Minibinder variants against an Ignavibacteria phosphatase

The binder covers a surface of helices and loops on 3-deoxy-D-manno-octulosonate 8-phosphate phosphatase from Ignavibacteria, where hydrophobic side chains lie among polar and charged ones. All structures here are models, and the effects on binding are computed estimates that no experiment has tested.

Target sequence: MKSDFLNKLKEIKLFLFDLDGVLISKNSIKTTESESQFLLQLRMACEEFLQHDAKLGIVTASNDSLIVKIKENSKCVMLSDSINKVKMVDDYLKHDTISYKQVMYIGDDILDIPLLQKVGISGVPKDGRREVKRVVNFITKSSSGEVLPEIIDYLKQTKK

Starting binder, 94 residues: SKKYSVTLDIKKAKKIVESFSKDARELFDMHLAALNKAKKAAGEDADVYEMEVDEDDYEDLVAFYASGTEEDLIRYILYLLYLQYMKLIEKAAQ

Predicted starting complex, target first:
């Protein structure tokens, strides 16, 4: 039921997303224009989450130039440069009063499964891997690259 | 509907992972701990599993293994652990 999901969503203070295959579409054409639009979208999303007393963050094994640009152009939490996503989130949570029950994570990789199994709400994009779909609470209606607007819409529906 | 046979050898996987980064070793330990719990719940104590996988799973496993990177080799190993974990969870629920 949608109302039960929205009630759980109200408890979330940290909304975490994998980058590749979640926030960035598997099928998108990567250009300078699309990268610039993504960075703008991400900055605006970070502000939207803050307005709802929540944080938007990215958890990725990558540490390329896009990661640097995200850090420079947004207030998003950025956890990068390790395949041990649980350790990165553990280390982050030590410096905050947020528990795993207050974390949402959307991922699409086998390496995501340990983190998906620890968080309060676990999700995967509609076009995500079937082995990840077996372990999550929630499958988005949108495909990779389109996930943020959907989650923001749900956040707005919880209205505080 | 083609099926393929793959092998999970837990002792061999441990040996391979010993040479990996600290992050990869910790991730492996988490998956292995989950598998060991599932083994106990299912009443099993095997260290070698022969598994049947469908073509999609097999293609992913082959690609990870053939990549040659530590990151993809750990994906390969974790995928095998996960597939066996799910199988043991189903068995324990019966």
């Amino acid at each position: 039921m949608k109302s039960d999901f929205l009630n759980k969503l109200k408890e979330i203070k940290l909304f975490l997303f994998d980058l590749d295959g979640v926030l960035i579409s598997k099928n998108s054409i990567k250009t300078t224009e699309s990268e610039s639009q993504f960075l703008l979208q991400l900055r605006m999303a970070c502000e939207e989450f803050l307005q709802h007393d929540a944080k938007l963050g990215i958890v990725t094994a990558s540490n390329d130039s896009l990661i640097v640009k995200i850090k420079e152009n947004s207030k998003c939490v950025m956890l990068s440069d390790s395949i041990n996503k649980v350790k990165m989130v553990d280390d982050y949570l030590k410096h905050d009063t947020i528990s795993y029950k207050q974390v949402m994570y959307i991922g699409d990789d086998i390496l995501d499964i340990p983190l998906l199994q620890k968080v309060g709400i676990s999700g995967v994009p509609k076009d995500g891997r079937r082995e990840v779909k077996r372990v999550v609470n929630f499958i988005t209606k949108s495909s990779s690259g389109e996930v943020l607007p959907e989650i923001i819409d749900y956040l707005k529906q919880t209205k505080k | 509907s083609k099926k393929y046979s793959v092998t999970l050898d837990i002792k061999k996987a441990k040996k391979i992972v010993e040479s990996f980064s600290k992050d990869a070793r910790e991730l492996f330990d988490m998956h292995l701990a989950a598998l060991n719990k599932a083994k106990k719940a299912a009443g099993e104590d095997a260290d070698v599993y022969e598994m049947e996988v469908d073509e999609d799973d097999y293609e992913d496993l082959v690609a990870f293994y053939a990549s040659g990177t530590e990151e993809d080799l750990i994906r390969y190993i974790l995928y095998l652990l996960y597939l066996q974990y799910m199988k043991l969870i189903e068995k324990a629920a019966q």

Each variant is made from the reference, the best design so far, and compared with it. Replacements carry forward only when a variant becomes the reference.

1. Is the binder worse after R75N, in helix 4, than the starting reference? Prediction: Yes, it binds worse. Binder R75 forms a salt bridge with target D109 and rests against target L111. Asparagine lacks that charge and reach, a plausible cause, though the variant cannot be placed reliably on the target.

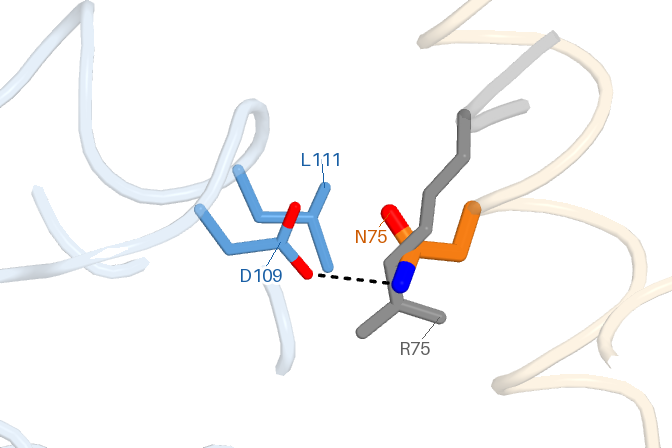
R75N beside target D109 and L111, with the old side chain gray, the new one orange and target residues blue. Throughout, dashed lines are the polar contacts of just the one model drawn; a bond that most other predictions lack is treated as absent in the text.

2. Does Y79D, in helix 4, reduce the binder's hold? Prediction: Yes, the hold is reduced. Binder Y79 lies against target I110 and E131. Aspartate removes the ring and may repel that glutamate, but its position is uncertain.

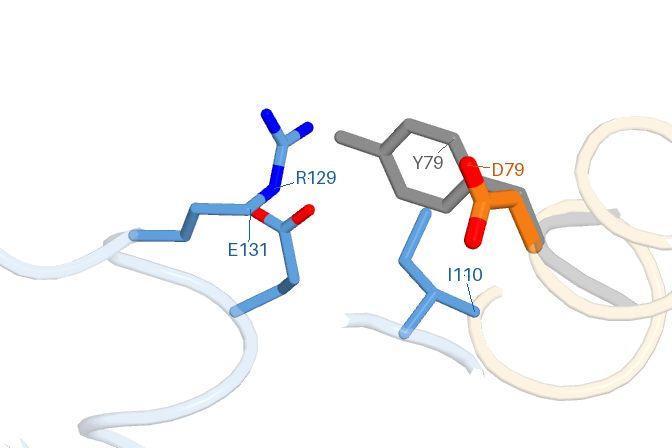
Y79D overlaid on the reference pose, with target I110, R129 and E131.

3. Does the F64D variant bind more tightly than the reference? Prediction: No, binding is weaker. Binder F64, in helix 3, contacts target I110. No dependable arrangement emerges for the variant, but a charge probably suits that hydrophobic neighbor poorly.

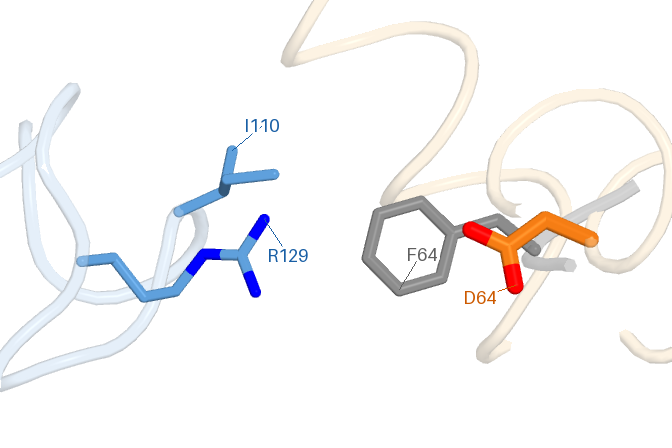
F64D overlaid on the reference pose, with target I110 and R129.

4. Would I74L, in helix 4, hurt how the binder sticks? Prediction: No, it should help greatly. Isoleucine only grazes target I83 and L111, whereas leucine settles against L111, suggesting that its different branching fits better. Elsewhere, binder R75 gains contact with target I110, and binder D54 switches its salt bridge from target R130 to R134. This variant becomes the reference.

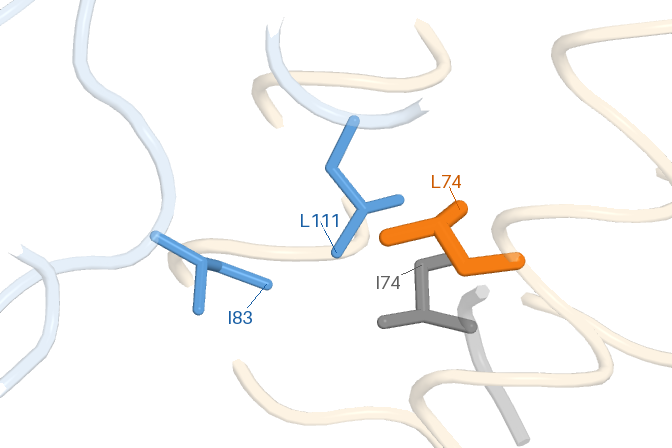
I74L with target I83 and L111.

5. Is the binder worse after L27T, in helix 2? Prediction: Yes, it binds far worse. Leucine rests on target N84 and P114, while threonine only brushes target I83 and N84. Its polar hydroxyl may be ill suited to a packing position.

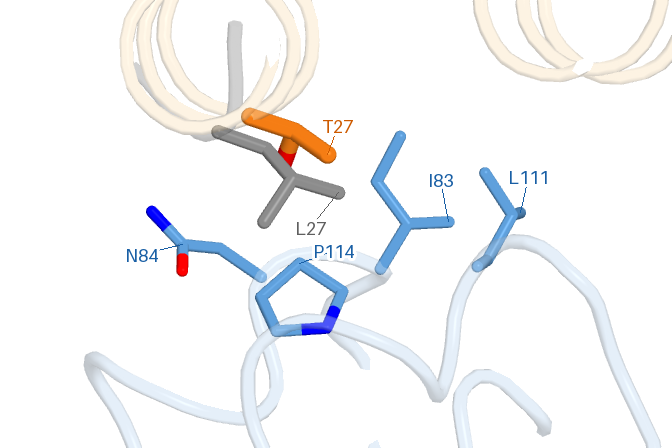
L27T with target I83, N84, L111 and P114.

6. Does A24I/F64L, in helices 2 and 3, loosen the binder's hold? Prediction: Yes, the hold is greatly reduced. Binder A24 scarcely reaches target I83, and binder F64 contacts target I110. Crowding from isoleucine or loss of the ring could be responsible, but the variant has no reliable pose, and the two effects cannot be separated.

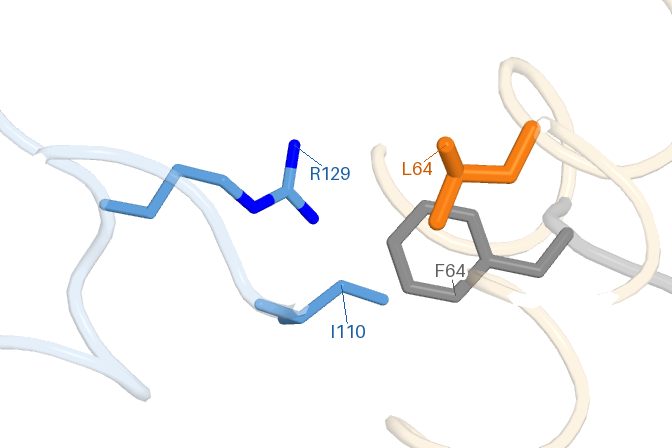
F64L with target I110 and R129.

7. Does the Y82D variant bind more tightly than the reference? Prediction: No, binding is weaker. From helix 4, binder Y82 covers target I113, Q117 and V135, while aspartate only skims target I110 and I113. A short, charged side chain seems a poor match for this largely hydrophobic patch.

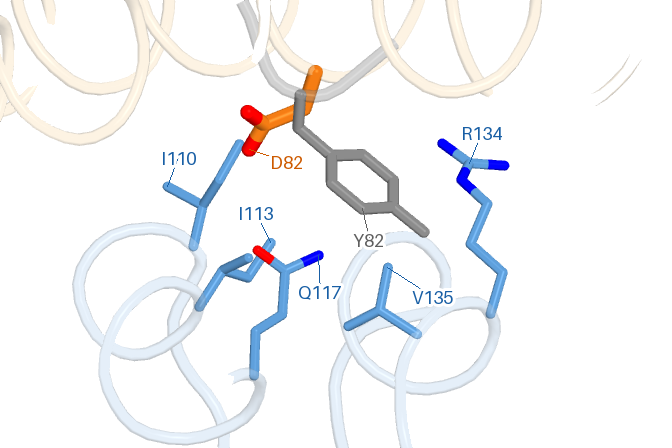
Y82D with target I110, I113, Q117, R134 and V135.

8. Would E26H, in helix 2, hurt binding? Prediction: Yes, it is expected to hurt. Glutamate lightly touches target N84 and K87, whereas histidine packs against N84 and hydrogen bonds to it. That gain may be outweighed by losing a negative charge near target K87, or the contact between binder L27 and target N84.

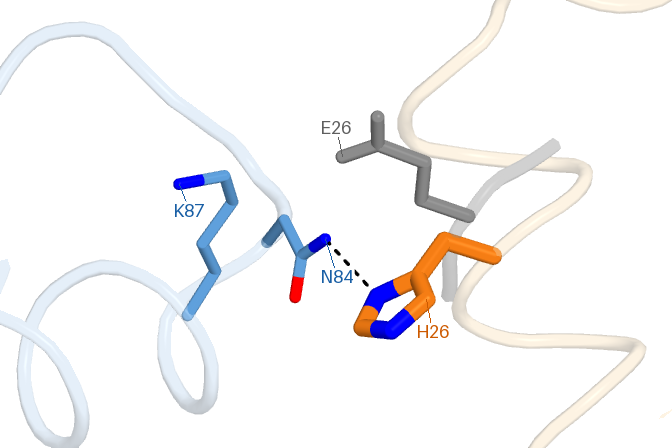
E26H with target N84 and K87.

9. Is the binder worse after L27V than the reference? Prediction: No, it binds better. Valine keeps the contact with target N84 and trades target P114 for I83. Binder M30 now meets target P114, and binder H31 hydrogen bonds to the backbone of target I110. Valine and threonine are similar in shape, so their opposite outcomes suggest that nonpolar character matters here. This variant becomes the reference.

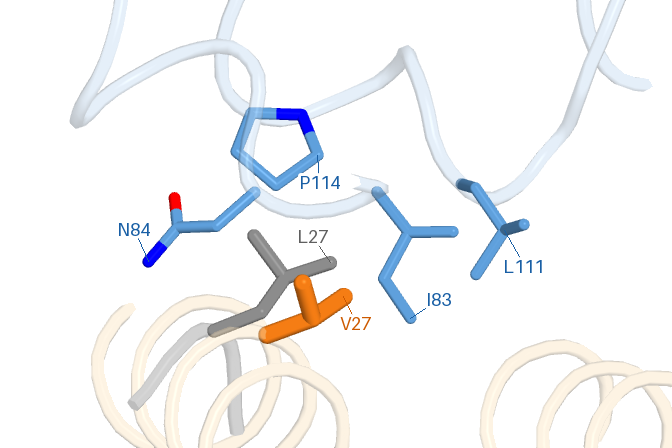
L27V with target I83, N84, L111 and P114.

10. Does L78A, in helix 4, reduce the binder's hold? Prediction: No, the hold becomes firmer. Leucine presses on target I110, while alanine hardly reaches target I110 or L111. However, binder V27 gains contact with target L111, and binder Y82 with target V135, so the smaller residue may let other side chains settle. This variant becomes the reference.

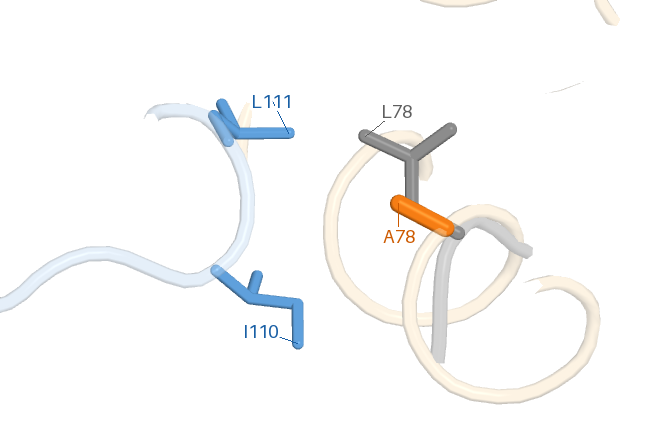
L78A with target I110 and L111.

11. Does the D56E variant bind more tightly? Prediction: No, binding is essentially unchanged. Both side chains reach from helix 3 to target R130, and the longer glutamate adds a salt bridge. Binder V27 loses contact with target L111, which may offset the gain.

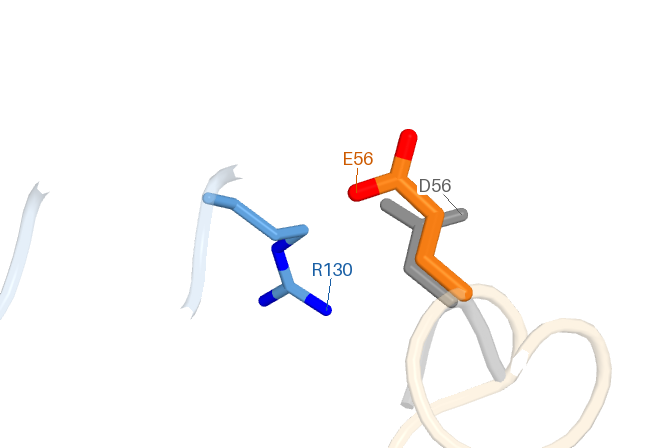
D56E with target R130.

12. Would R75Y/Y79N hurt how the binder sticks? Prediction: Yes, it should hurt badly. Binder Y75 touches target D109 and L111 but cannot form arginine's salt bridge. Binder N79 hydrogen bonds to target R129, where tyrosine lay against target E131. Either replacement could account for the loss.

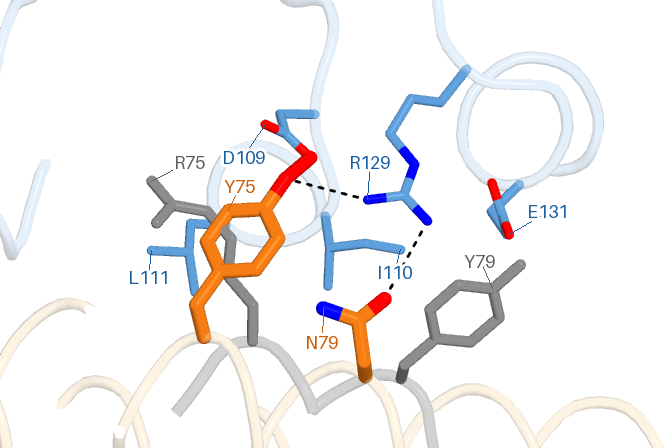
R75Y/Y79N with target D109, I110, L111, R129 and E131.

13. Is the binder worse after D23Y, in helix 2? Prediction: Yes, it binds far worse. Aspartate hydrogen bonds to target S82 and contacts target N84. Tyrosine touches both but loses the bond, suggesting that this loop favors a compact hydrogen bond acceptor.

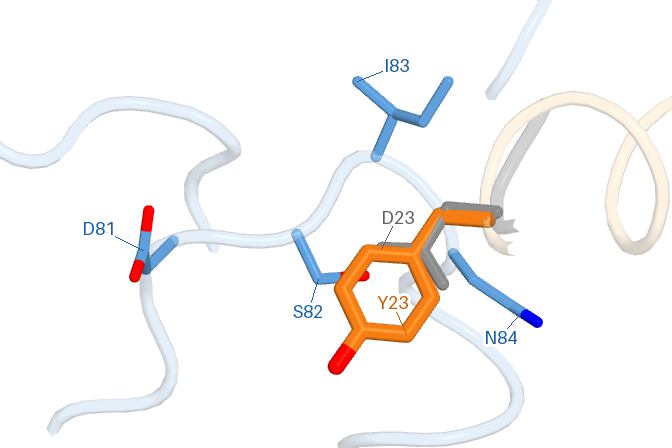
D23Y with target D81, S82, I83 and N84.

14. Does D57Y, in helix 3, weaken the binder's hold? Prediction: No, the hold is about the same. Salt bridges to target R130 and R134 give way to packing against R130, which may compensate for them.

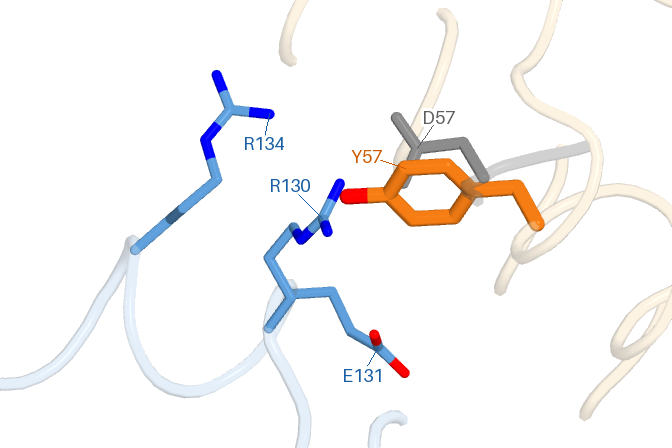
D57Y with target R130, E131 and R134.

15. Does the D54T variant bind more tightly than the reference? Prediction: No, binding is essentially unchanged. Binder D54 sits in a loop and only grazes target R130, and threonine makes no lasting contact, so there is apparently little to lose.

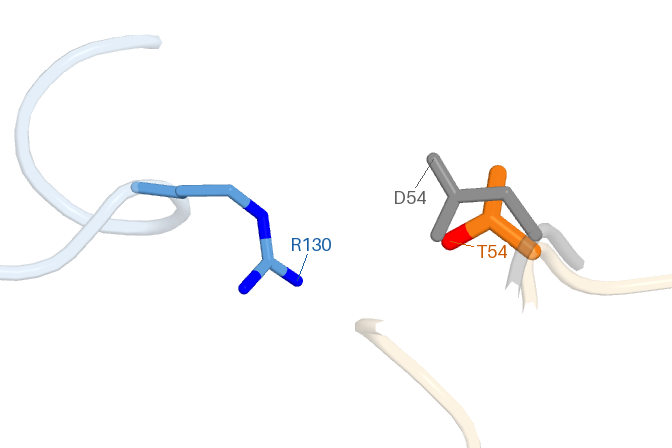
D54T with target R130.

16. Would D60Y/Y85K, in helices 3 and 4, hurt binding? Prediction: No, it should help. Binder D60 pairs with target R129 but sits near the like charge of target E131. Tyrosine removes that likely repulsion and lies against target R129 and R130. Binder position 85 makes only glancing contact, with target Q117 before and I113 and Q117 after. Elsewhere, binder E26 and D56 gain salt bridges to target K87 and R130, respectively. Neither replacement is tested alone, so the credit stays with the pair. This variant becomes the reference.

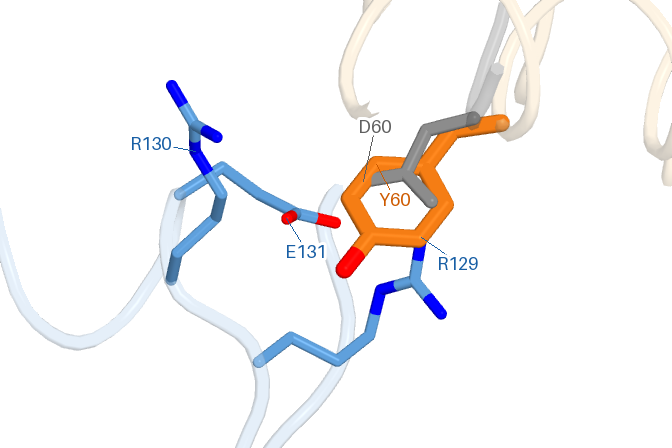
D60Y with target R129, R130 and E131.

17. Is the binder worse after R75Y alone? Prediction: Yes, it binds far worse. Tyrosine keeps the packing against target I110 and L111, but a hydrogen bond replaces the salt bridge to target D109. Together with R75N, this suggests that the positive charge matters.

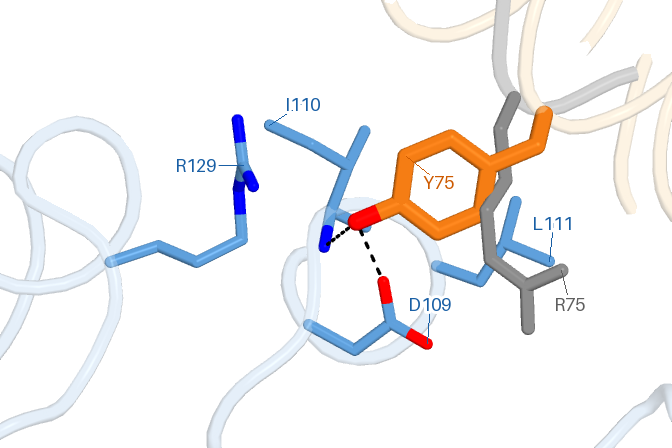
R75Y with target D109, I110, L111 and R129.

18. Does H31W, in helix 2, reduce the binder's hold? Prediction: Yes, the hold is reduced. Tryptophan keeps histidine's contacts with target I110 and P114 and adds I113. Binder Y82 meanwhile loses target I113 and its hydrogen bond to the backbone of target E131, so the larger ring may displace a useful neighbor.

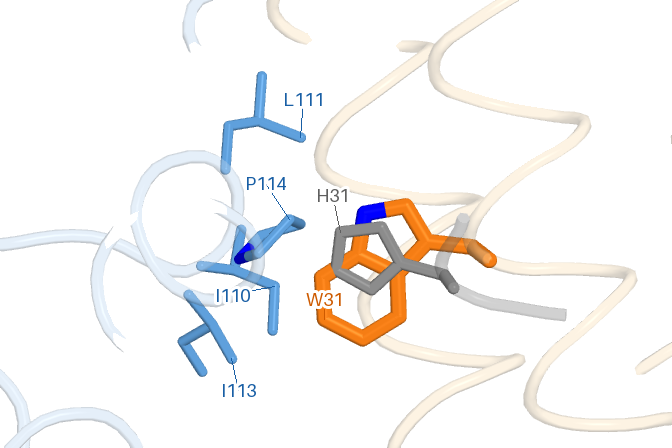
H31W with target I110, L111, I113 and P114.

The best design is variant 16, which carries L27V/D60Y/I74L/L78A/Y85K. It is predicted to bind far better than the start, with a confidently modeled interface.

Final sequence: SKKYSVTLDIKKAKKIVESFSKDAREVFDMHLAALNKAKKAAGEDADVYEMEVDEDDYEYLVAFYASGTEEDLLRYIAYLLYLQKMKLIEKAAQ

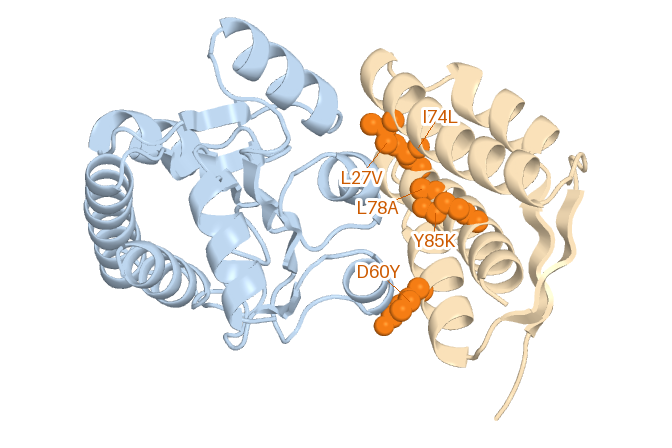
The final complex, with the target pale blue, the binder pale orange and side chains that differ from the start as orange spheres.

What does this target want from a binder? The predictions favor hydrophobic coverage of target I110, L111 and I113, supported by specific polar contacts. On binder helix 4, that means arginine at 75 to pair with target D109, leucine at 74, a small alanine at 78, and tyrosines at 79 and 82. On binder helix 2, they favor aspartate at 23 to hydrogen bond with target S82, glutamate at 26 near target K87, nonpolar valine at 27, and histidine over tryptophan at 31. Binder helix 3 fares best with F64 retained and with Y60, tested only alongside K85, while binder positions 54, 56 and 57 tolerate the replacements tried.

The predictions argue against replacing the binder's interface aromatics with aspartate, removing the charge at 75, placing polar threonine at 27, or adding bulk at 23 or 31. An extra contact can be a poor trade when a neighbor loses its own.